The toxin from a bacterial toxin-antitoxin system offers a binder an awkward mixture of chemistry. Its site is built from two helices, a strand and a flexible stretch near the start of the chain. Much of the surface is greasy and rewards side chains that shed water, but arginines and glutamines sit among the greasy residues, and a charge buried without a partner is costly. A good binder has to cover the oil and also answer the charge.

The target is the cytotoxic translational repressor of a toxin-antitoxin stability system from Comamonadaceae, and the binder is a nanobody, a single antibody domain that makes contact mainly through three loops, CDR1, CDR2 and CDR3. Every structure and every verdict on binding below is computed; none has been measured. Residues are numbered sequentially along each chain as shown.

Target sequence: MAGGFRVVGRTDRFKKDFARLDAQQQQAVLECIRDLALNPIPTVRRYHCVSNKRPKVYSLDVFPNHSYKMTIQIEGSDVTLRRVGTHKSIDGNP

Starting design: QVQLQESGGGLVQPGGSLRLSCAASGSSIKNMFVGWYRQAPGKQREQVATILGNILEIYADSVKGRFTISRDNAKNTVYLQMNSLKPEDTAVYYCNAFELTRSGGLSSSWGQGTQVTVSS

The predicted pose of the binder on its target:
Amino acid sequence: MAGGFRVVGRTDRFKKDFARLDAQQQQAVLECIRDLALNPIPTVRRYHCVSNKRPKVYSLDVFPNHSYKMTIQIEGSDVTLRRVGTHKSIDGNP
Amino acid sequence: QVQLQESGGGLVQPGGSLRLSCAASGSSIKNMFVGWYRQAPGKQREQVATILGNILEIYADSVKGRFTISRDNAKNTVYLQMNSLKPEDTAVYYCNAFELTRSGGLSSSWGQGTQVTVSS
């Protein structure tokens, strides 16, 4: 089930990750978060599961060029923002 | 649908301060993104600051360290504290609210704007 989510929180790591981004990157993250409300989530986000354990973790692309990813954890329709950063940094530790 | 009313603009000298208010009615802004935007004559509207609950605060590079966005849920109001004002901050300031819904919809509203003029 993709889309129709409510952002209810963020991890401390997300807060630190987000603070390191420049203003344009932060704005792109805002748009990525807005797209979580769409049903379906736009395909350019390449929304997909990256961990099927508890909690389930999903990834989205922040930019169309796939240079940055944002990860979220989901419980029902409630979303917690987990990480944001470069493709390399996120893939190793989502 | 939420309705927004900006206030707090005015004429101020360089180095001065103003606090803008975006008062909401019709719906709670508790779980909405609320942003401040500005438009100077001959320029495109630009984002200044956005707040989502107690989760995120986003600032344009040109205002970081000088402007602070905040929220008072009891008053259903978002504020922009503007310190160390410069002539370049002269613009009409608008607030915008949008929400994420469980059904995947977006709802968006704009205020009427409030003029900020920074001049000696």

On the target, F14, F18, L30 and I33 supply helical grease, with R34 and A37 further along. V7 and V8 lie in the early loop between the positive residues R6 and R10. The starting design, the first parent, has no reliable modelled placement on this surface, so its contacts cannot be listed.

Against the parent, F33Y likely ties on binding. The change adds a hydroxyl to an aromatic ring in the binder's CDR1. Neither version is placed with confidence, so no contact can explain the result, and the parent stays as it is.

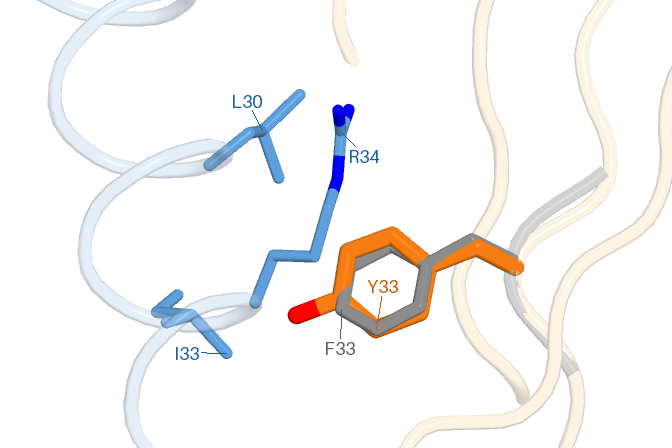
The binder change F33Y, with the old side chain in gray, the new one in orange and target residues L30, I33 and R34 in blue. The close-ups each come from a single predicted structure, whose polar contacts are dashed; the text counts only contacts that most of the models share.

I55Y/L106I is expected to weaken binding. The first change puts a larger, more polar side chain in CDR2, and the second swaps one greasy residue for another in CDR3. The placement is still uncertain, so the contacts cannot say which change matters. Neither is kept.

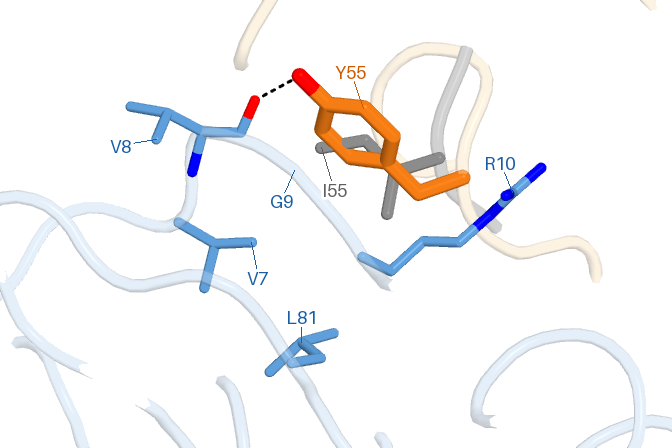
The binder change I55Y beside target residues V7, V8, G9, R10 and L81.

Modeling suggests that, upon I55Y alone, the binder loses affinity for the target. This variant isolates one half of the previous pair: tyrosine at 55 is enough for a predicted loss, while the effect of L106I stays unknown. There is again no dependable contact to supply a reason, and the parent keeps I55.

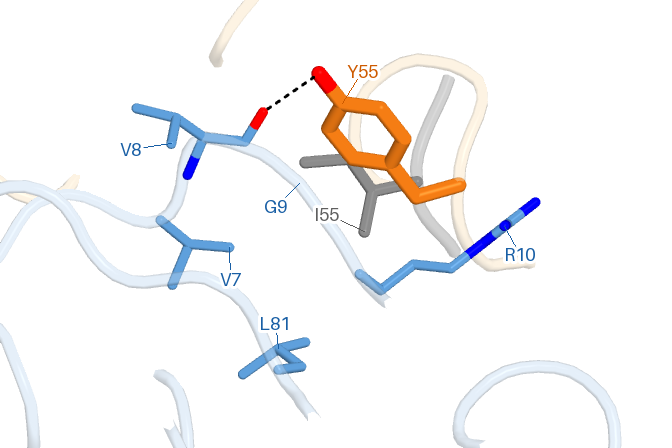
The single binder change I55Y, drawn with target residues V7, V8, G9, R10 and L81.

Against the parent, L100V/G104L/L106E likely ties on binding. All three changes fall in CDR3: one trims a greasy side chain, one adds one, and one replaces grease with negative charge. Effects could be cancelling, but without a trustworthy placement the contacts cannot show it. The parent is unchanged.

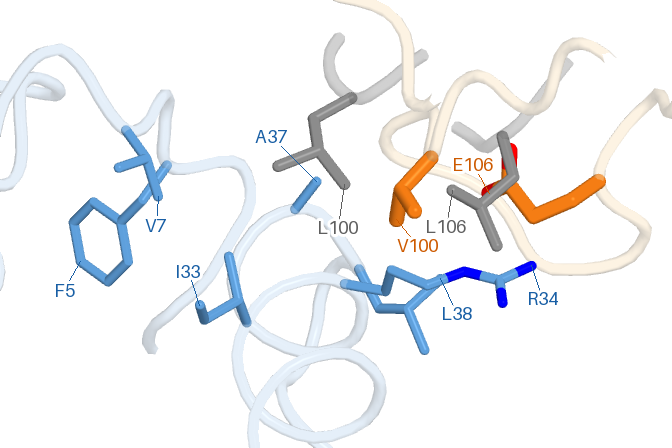
The binder changes L100V and L106E near target residues F5, V7, I33, R34, A37 and L38.

F33M/E57I/I58V is expected to improve binding by a wide margin. The complex now has a confident modelled placement. The binder's M33 lies against the target's L30, I33 and R34, V58 covers F18, Q26 and L30, and I57 grazes F18. Exchanging the charged E57 for a greasy residue plausibly suits this oily helix, but the three changes arrive together and none can be credited alone. All three are carried forward in a new parent.

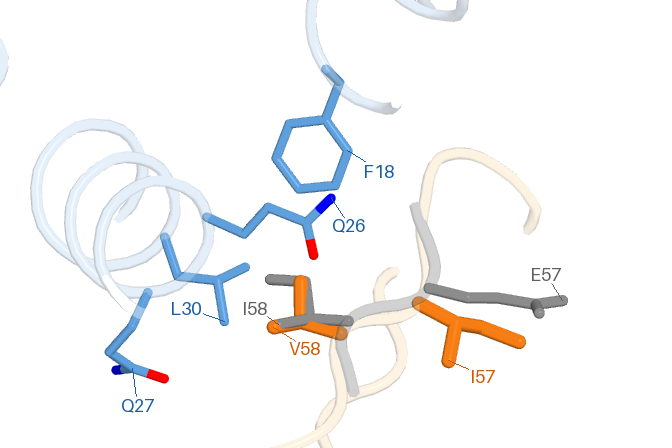
The binder changes E57I and I58V around target residues F18, Q26, Q27 and L30.

Modeling suggests that, upon L106Y/S108E, the binder gains affinity for the target. In the parent, L106 leans on the target's L38; Y106 reaches A37 as well. S108 has no steady contact, whereas E108 forms a salt bridge with the target's R34. The new negative charge probably helps by answering that arginine, though the pair is not separated here. There are costs too: the binder's L100 gains A37 but gives up V7 and I33, and R102 leaves F5. Both changes join the parent.

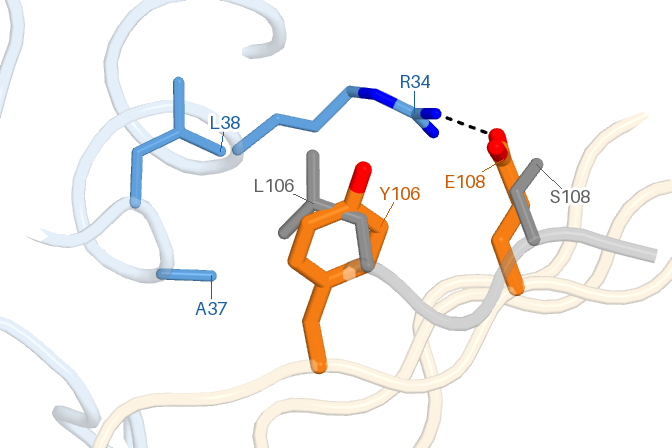
The binder changes L106Y and S108E beside target residues R34, A37 and L38.

Against the parent, L56Q/N96L/L100F likely loses on binding, and heavily. The parent's L56 rests on the target's F18, N96 hydrogen-bonds to R34, and L100 sits against L36 and A37. In the variant the binder settles differently: Q56 only brushes A23, L96 keeps a faint touch on R34, and F100 moves to R10, F18, L30 and I33. Putting polar glutamine in place of a greasy leucine may contribute, but the shift and the three changes blur the cause. The parent stands.

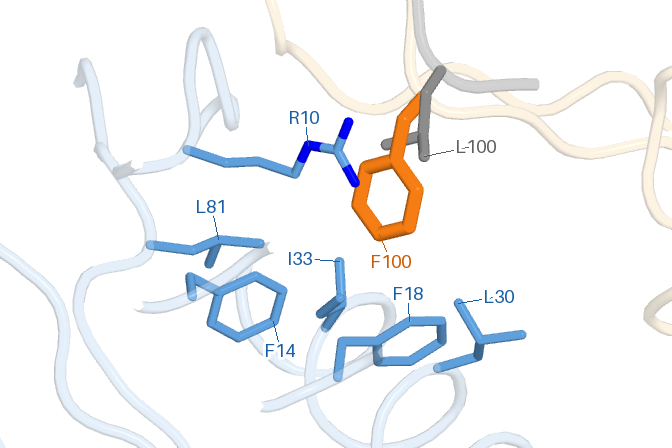
The binder change L100F, with the old binder laid onto the new placement, near target residues R10, F14, F18, L30, I33 and L81.

F98R/L100F is expected to weaken binding greatly. The parent's F98 covers the target's R34 and A37. R98 still lies along R34, but now sets positive charge beside positive charge, and it loses A37. F100 keeps A37 and gives up L36. Elsewhere, the binder's Y37 gains a hydrogen bond to R34, while E108 loses its salt bridge there and V58 leaves Q27. Repulsion between the arginines is a likely contributor, though L100F comes along with it. Neither change is kept.

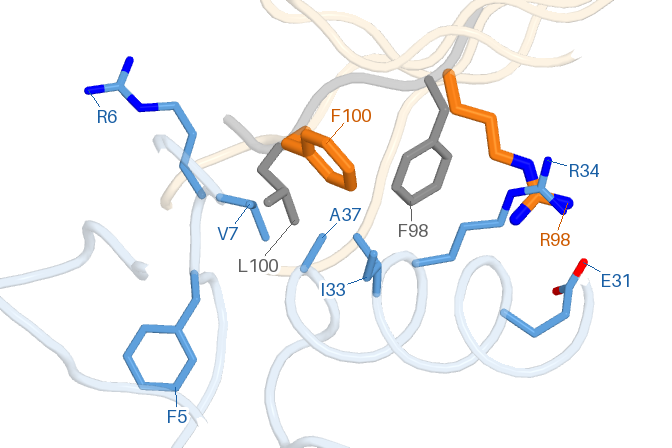
The binder changes F98R and L100F near target residues F5, R6, V7, E31, I33, R34 and A37.

Modeling suggests that, upon I55P/Y59K/T101S, the binder loses much of its affinity for the target. In the parent, I55 nestles along the target's V7, V8, G9 and R10; P55 keeps only a light touch on R10. Y59 trades slight contacts with A23 and Q27 for none as lysine, and S101 still only skims the early loop, at G4 and F5. M33 also leaves L30 and I33, and V58 leaves Q27. Losing the greasy cover from I55 is a plausible reason, but the changes are not separated. The parent remains.

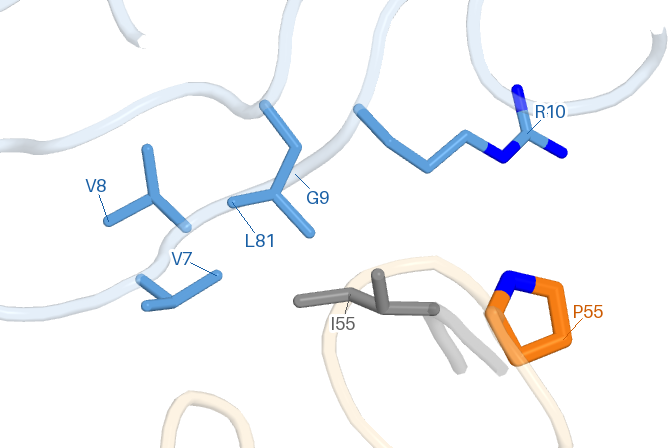
The binder change I55P beside target residues V7, V8, G9, R10 and L81.

Against the parent, F98V likely loses on binding. Here the position is tested alone. The broad contact of F98 with the target's R34 and A37 shrinks to a faint one, probably because valine is too small to fill the space of the ring. L100 picks up V7, but V58 gives up Q27. Phenylalanine stays at 98.

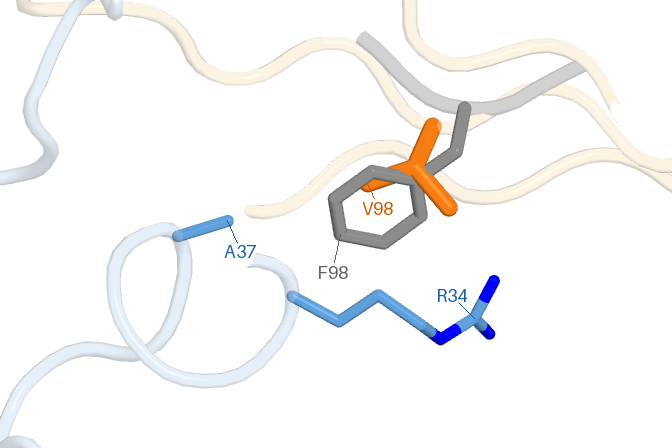
The binder change F98V beside target residues R34 and A37.

L100F is expected to improve binding. The same change appeared earlier in company; now it stands alone. The parent's L100 touches the target's L36 and A37, while F100 keeps A37, leaves L36 and spreads onto R6 and V7. The larger aromatic ring probably covers more of the early loop. Since nothing else changes, the predicted gain belongs to this substitution, and F100 enters the new parent.

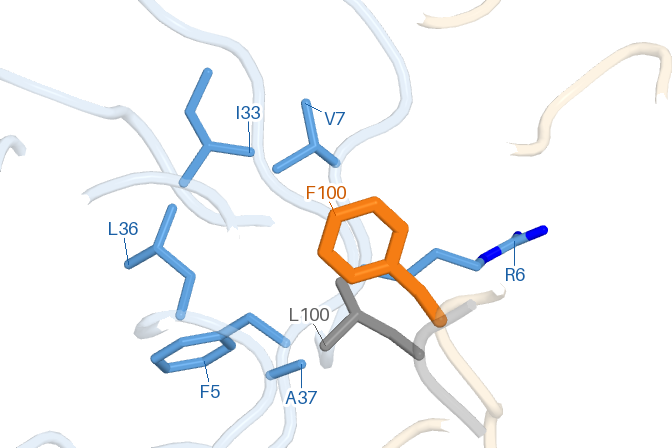
The binder change L100F among target residues F5, R6, V7, I33, L36 and A37.

Modeling suggests that, upon M33F/V58I/F98I, the binder loses much of its affinity for the target. F33 keeps the contacts of M33 with the target's L30, I33 and R34, so that swap shows no obvious cost. I58 holds F18 and gains L30 but leaves Q26 and Q27. I98 keeps R34 and loses A37, and the binder's D61 moves off A23. The shorter reach at 98 may matter, but the bundle does not isolate it. The parent is retained.

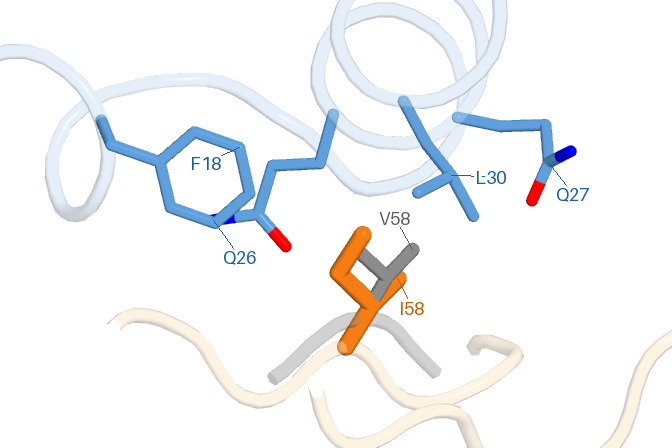
The binder change V58I near target residues F18, Q26, Q27 and L30.

Against the parent, L56F/Y106D likely loses on binding by a large margin. L56 sits on the target's F14 and F18, but F56 turns to L30, I33 and L81. Y106 covers A37 and L38, while D106 has no steady contact. L52 gains V7, and V58 loses both Q26 and Q27. Replacing an aromatic residue with a small charged one plausibly uncovers the A37 edge, though F56 could be equally to blame. Neither change is kept.

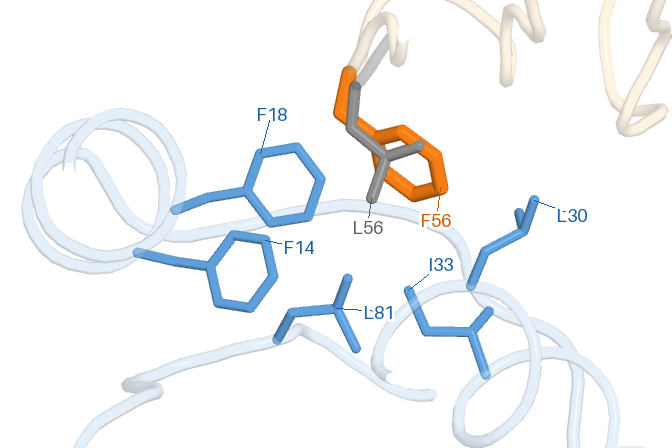
The binder change L56F among target residues F14, F18, L30, I33 and L81.

L52Y/N54D/T101L is expected to leave binding as is. L52 only skims the target's V7 and I33; Y52 settles on V7 and its side chain hydrogen-bonds to that residue's backbone. D54 touches R10 as lightly as N54 does, and L101 finds a faint contact with R6. F100 gains L36, but M33 loses I33 and F98 loses A37. These gains and losses may offset one another. The parent does not change.

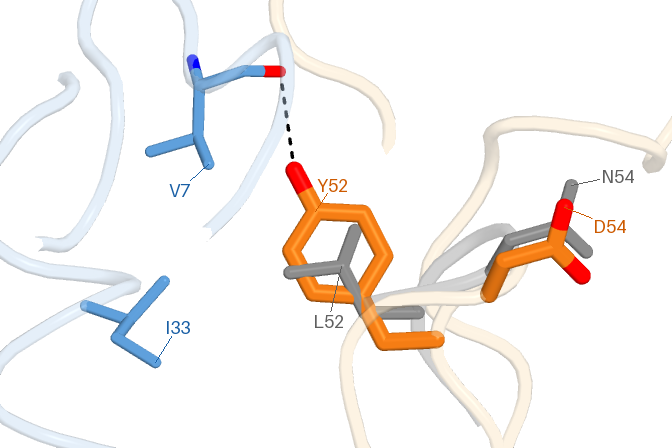
The binder changes L52Y and N54D beside target residues V7 and I33.

Modeling suggests that, upon I55N/L56E/F100M, the binder loses much of its affinity for the target, and its placement shifts. I55 abandons the target's V7, V8, G9 and R10 for no steady contact as asparagine. L56 leaves F14 and F18, and E56 lies against A23 instead. F100 gives up R6, V7 and A37, while M100 finds R10 and L30. Two greasy side chains become polar or charged, which probably suits this surface poorly, but no single change can be blamed. All three are dropped.

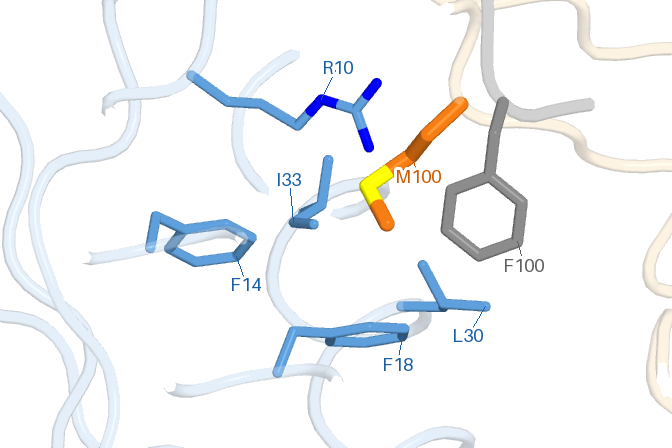
The binder change F100M, with the old binder laid onto the new placement, near target residues R10, F14, F18, L30 and I33.

Against the parent, I55D/F100M likely loses on binding, again by a large margin. Opposite charge might seem to suit the target's R10, but D55 makes no steady contact there or elsewhere, and the contacts of I55 with V7, V8 and G9 vanish too. M100 touches R10 in place of R6, V7 and A37. The binder again sits differently. Loss of grease at 55 is a plausible factor, with F100M confounding it. The parent holds.

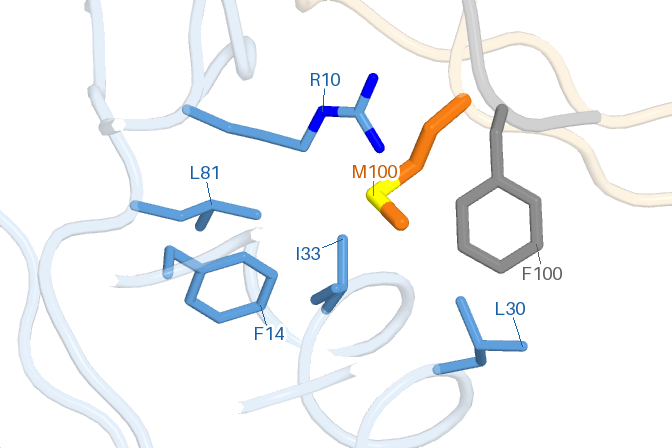
The binder change F100M, with the old binder laid onto the new placement, near target residues R10, F14, L30, I33 and L81.

F98V is expected to weaken binding. This repeats an earlier change, now with F100 in the parent. V98 only grazes the target's R34 and loses A37, again consistent with a side chain that is too small. L52 gains I33 and Y106 gains R34, but Y106 leaves A37, F100 leaves V7 and V58 leaves Q27. F98 is retained.

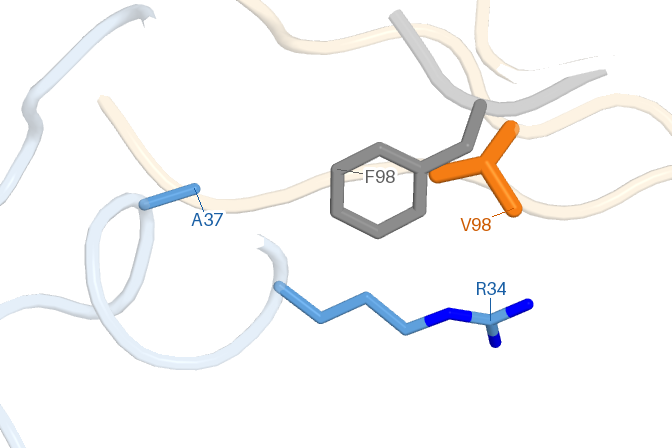
The binder change F98V, on the parent carrying F100, beside target residues R34 and A37.

Modeling suggests that, upon V58F/F98L/E108Y, the binder retains its affinity for the target. F58 gives up F18 but keeps Q26 and Q27 and adds A23 and L30. L98 still reaches both R34 and A37. Y108 loses the salt bridge to R34, while the binder's Q47 gains a hydrogen bond to that arginine. I55's backbone hydrogen-bonds to R10, L56 adds L30, and D61 leaves A23. The new contacts may make up for the lost salt bridge. With no predicted gain, the parent stays.

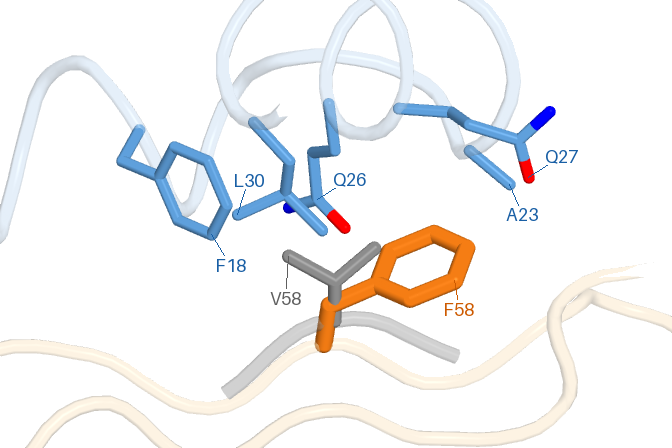
The binder change V58F among target residues F18, A23, Q26, Q27 and L30.

Against the parent, R102Y likely ties on binding. R102 sits near the target's R6, positive beside positive; Y102 removes that clash of charge and rests against R6. One might expect a benefit, but none is predicted, and the contacts do not explain why. The parent keeps R102.

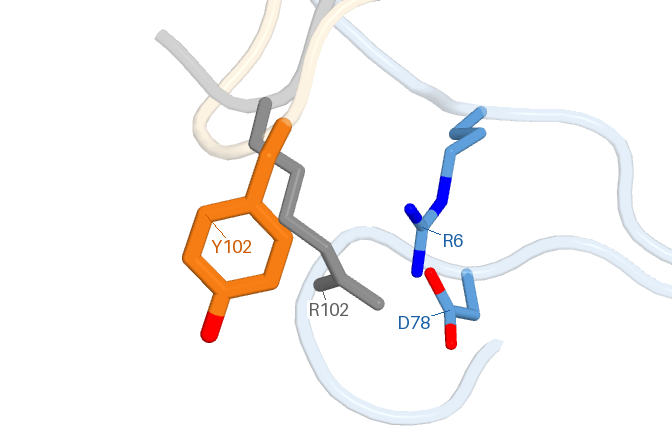
The binder change R102Y near target residues R6 and D78.

The best design overall is therefore the parent that gained F100. It carries F33M, E57I, I58V, L106Y, S108E and L100F, and its predicted binding is far better than that of the starting design.

Final design: QVQLQESGGGLVQPGGSLRLSCAASGSSIKNMMVGWYRQAPGKQREQVATILGNILIVYADSVKGRFTISRDNAKNTVYLQMNSLKPEDTAVYYCNAFEFTRSGGYSESWGQGTQVTVSS

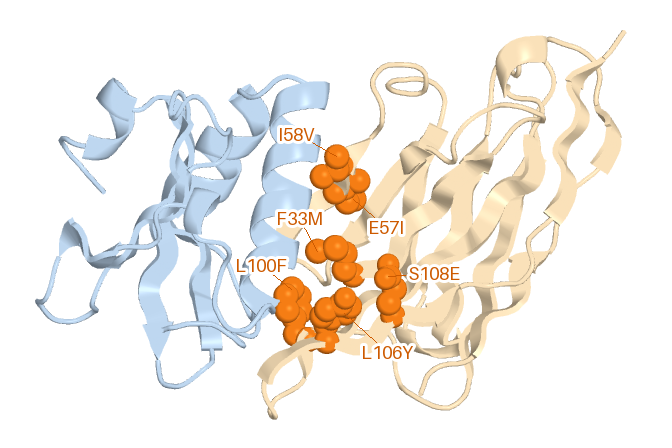
The whole final complex, with the target in pale blue, the binder in pale orange and the side chains that differ from the start as orange spheres.

Taken together, the predictions favor a binder that is greasy across most of its contact face and charged only where a partner waits. In CDR2, position 55 calls for isoleucine against the target's V7, V8, G9 and R10. Tyrosine alone is predicted to weaken binding there, though before any confident placement, and proline, asparagine and aspartate all appear in heavily losing groups. Leucine at 56 suits F14 and F18; glutamine, glutamate and phenylalanine fare badly, but always in company. Position 58 wants a greasy side chain over F18 and the neighboring glutamines. Valine serves, and phenylalanine is tolerated in one group.

In CDR3, position 98 needs a side chain large enough to cover both R34 and A37. Phenylalanine does this, leucine appears able to, and valine falls short both times it is tried alone. Arginine there would crowd R34 with like charge. Position 100 favors phenylalanine, the clearest single gain, reaching R6, V7 and A37. Tyrosine at 106 covers A37 and L38, and glutamate at 108 answers R34, but those two arrive together, and a group without the salt bridge still ties, so it looks useful rather than essential. In CDR1, methionine at 33 fits L30, I33 and R34, though its own share of the early gain is unknown.

Positions 52, 54 and 102 look more forgiving. What the predictions advise against is polar or charged side chains at 55 and 56, a small residue at 98, and positive charge pressed against R34.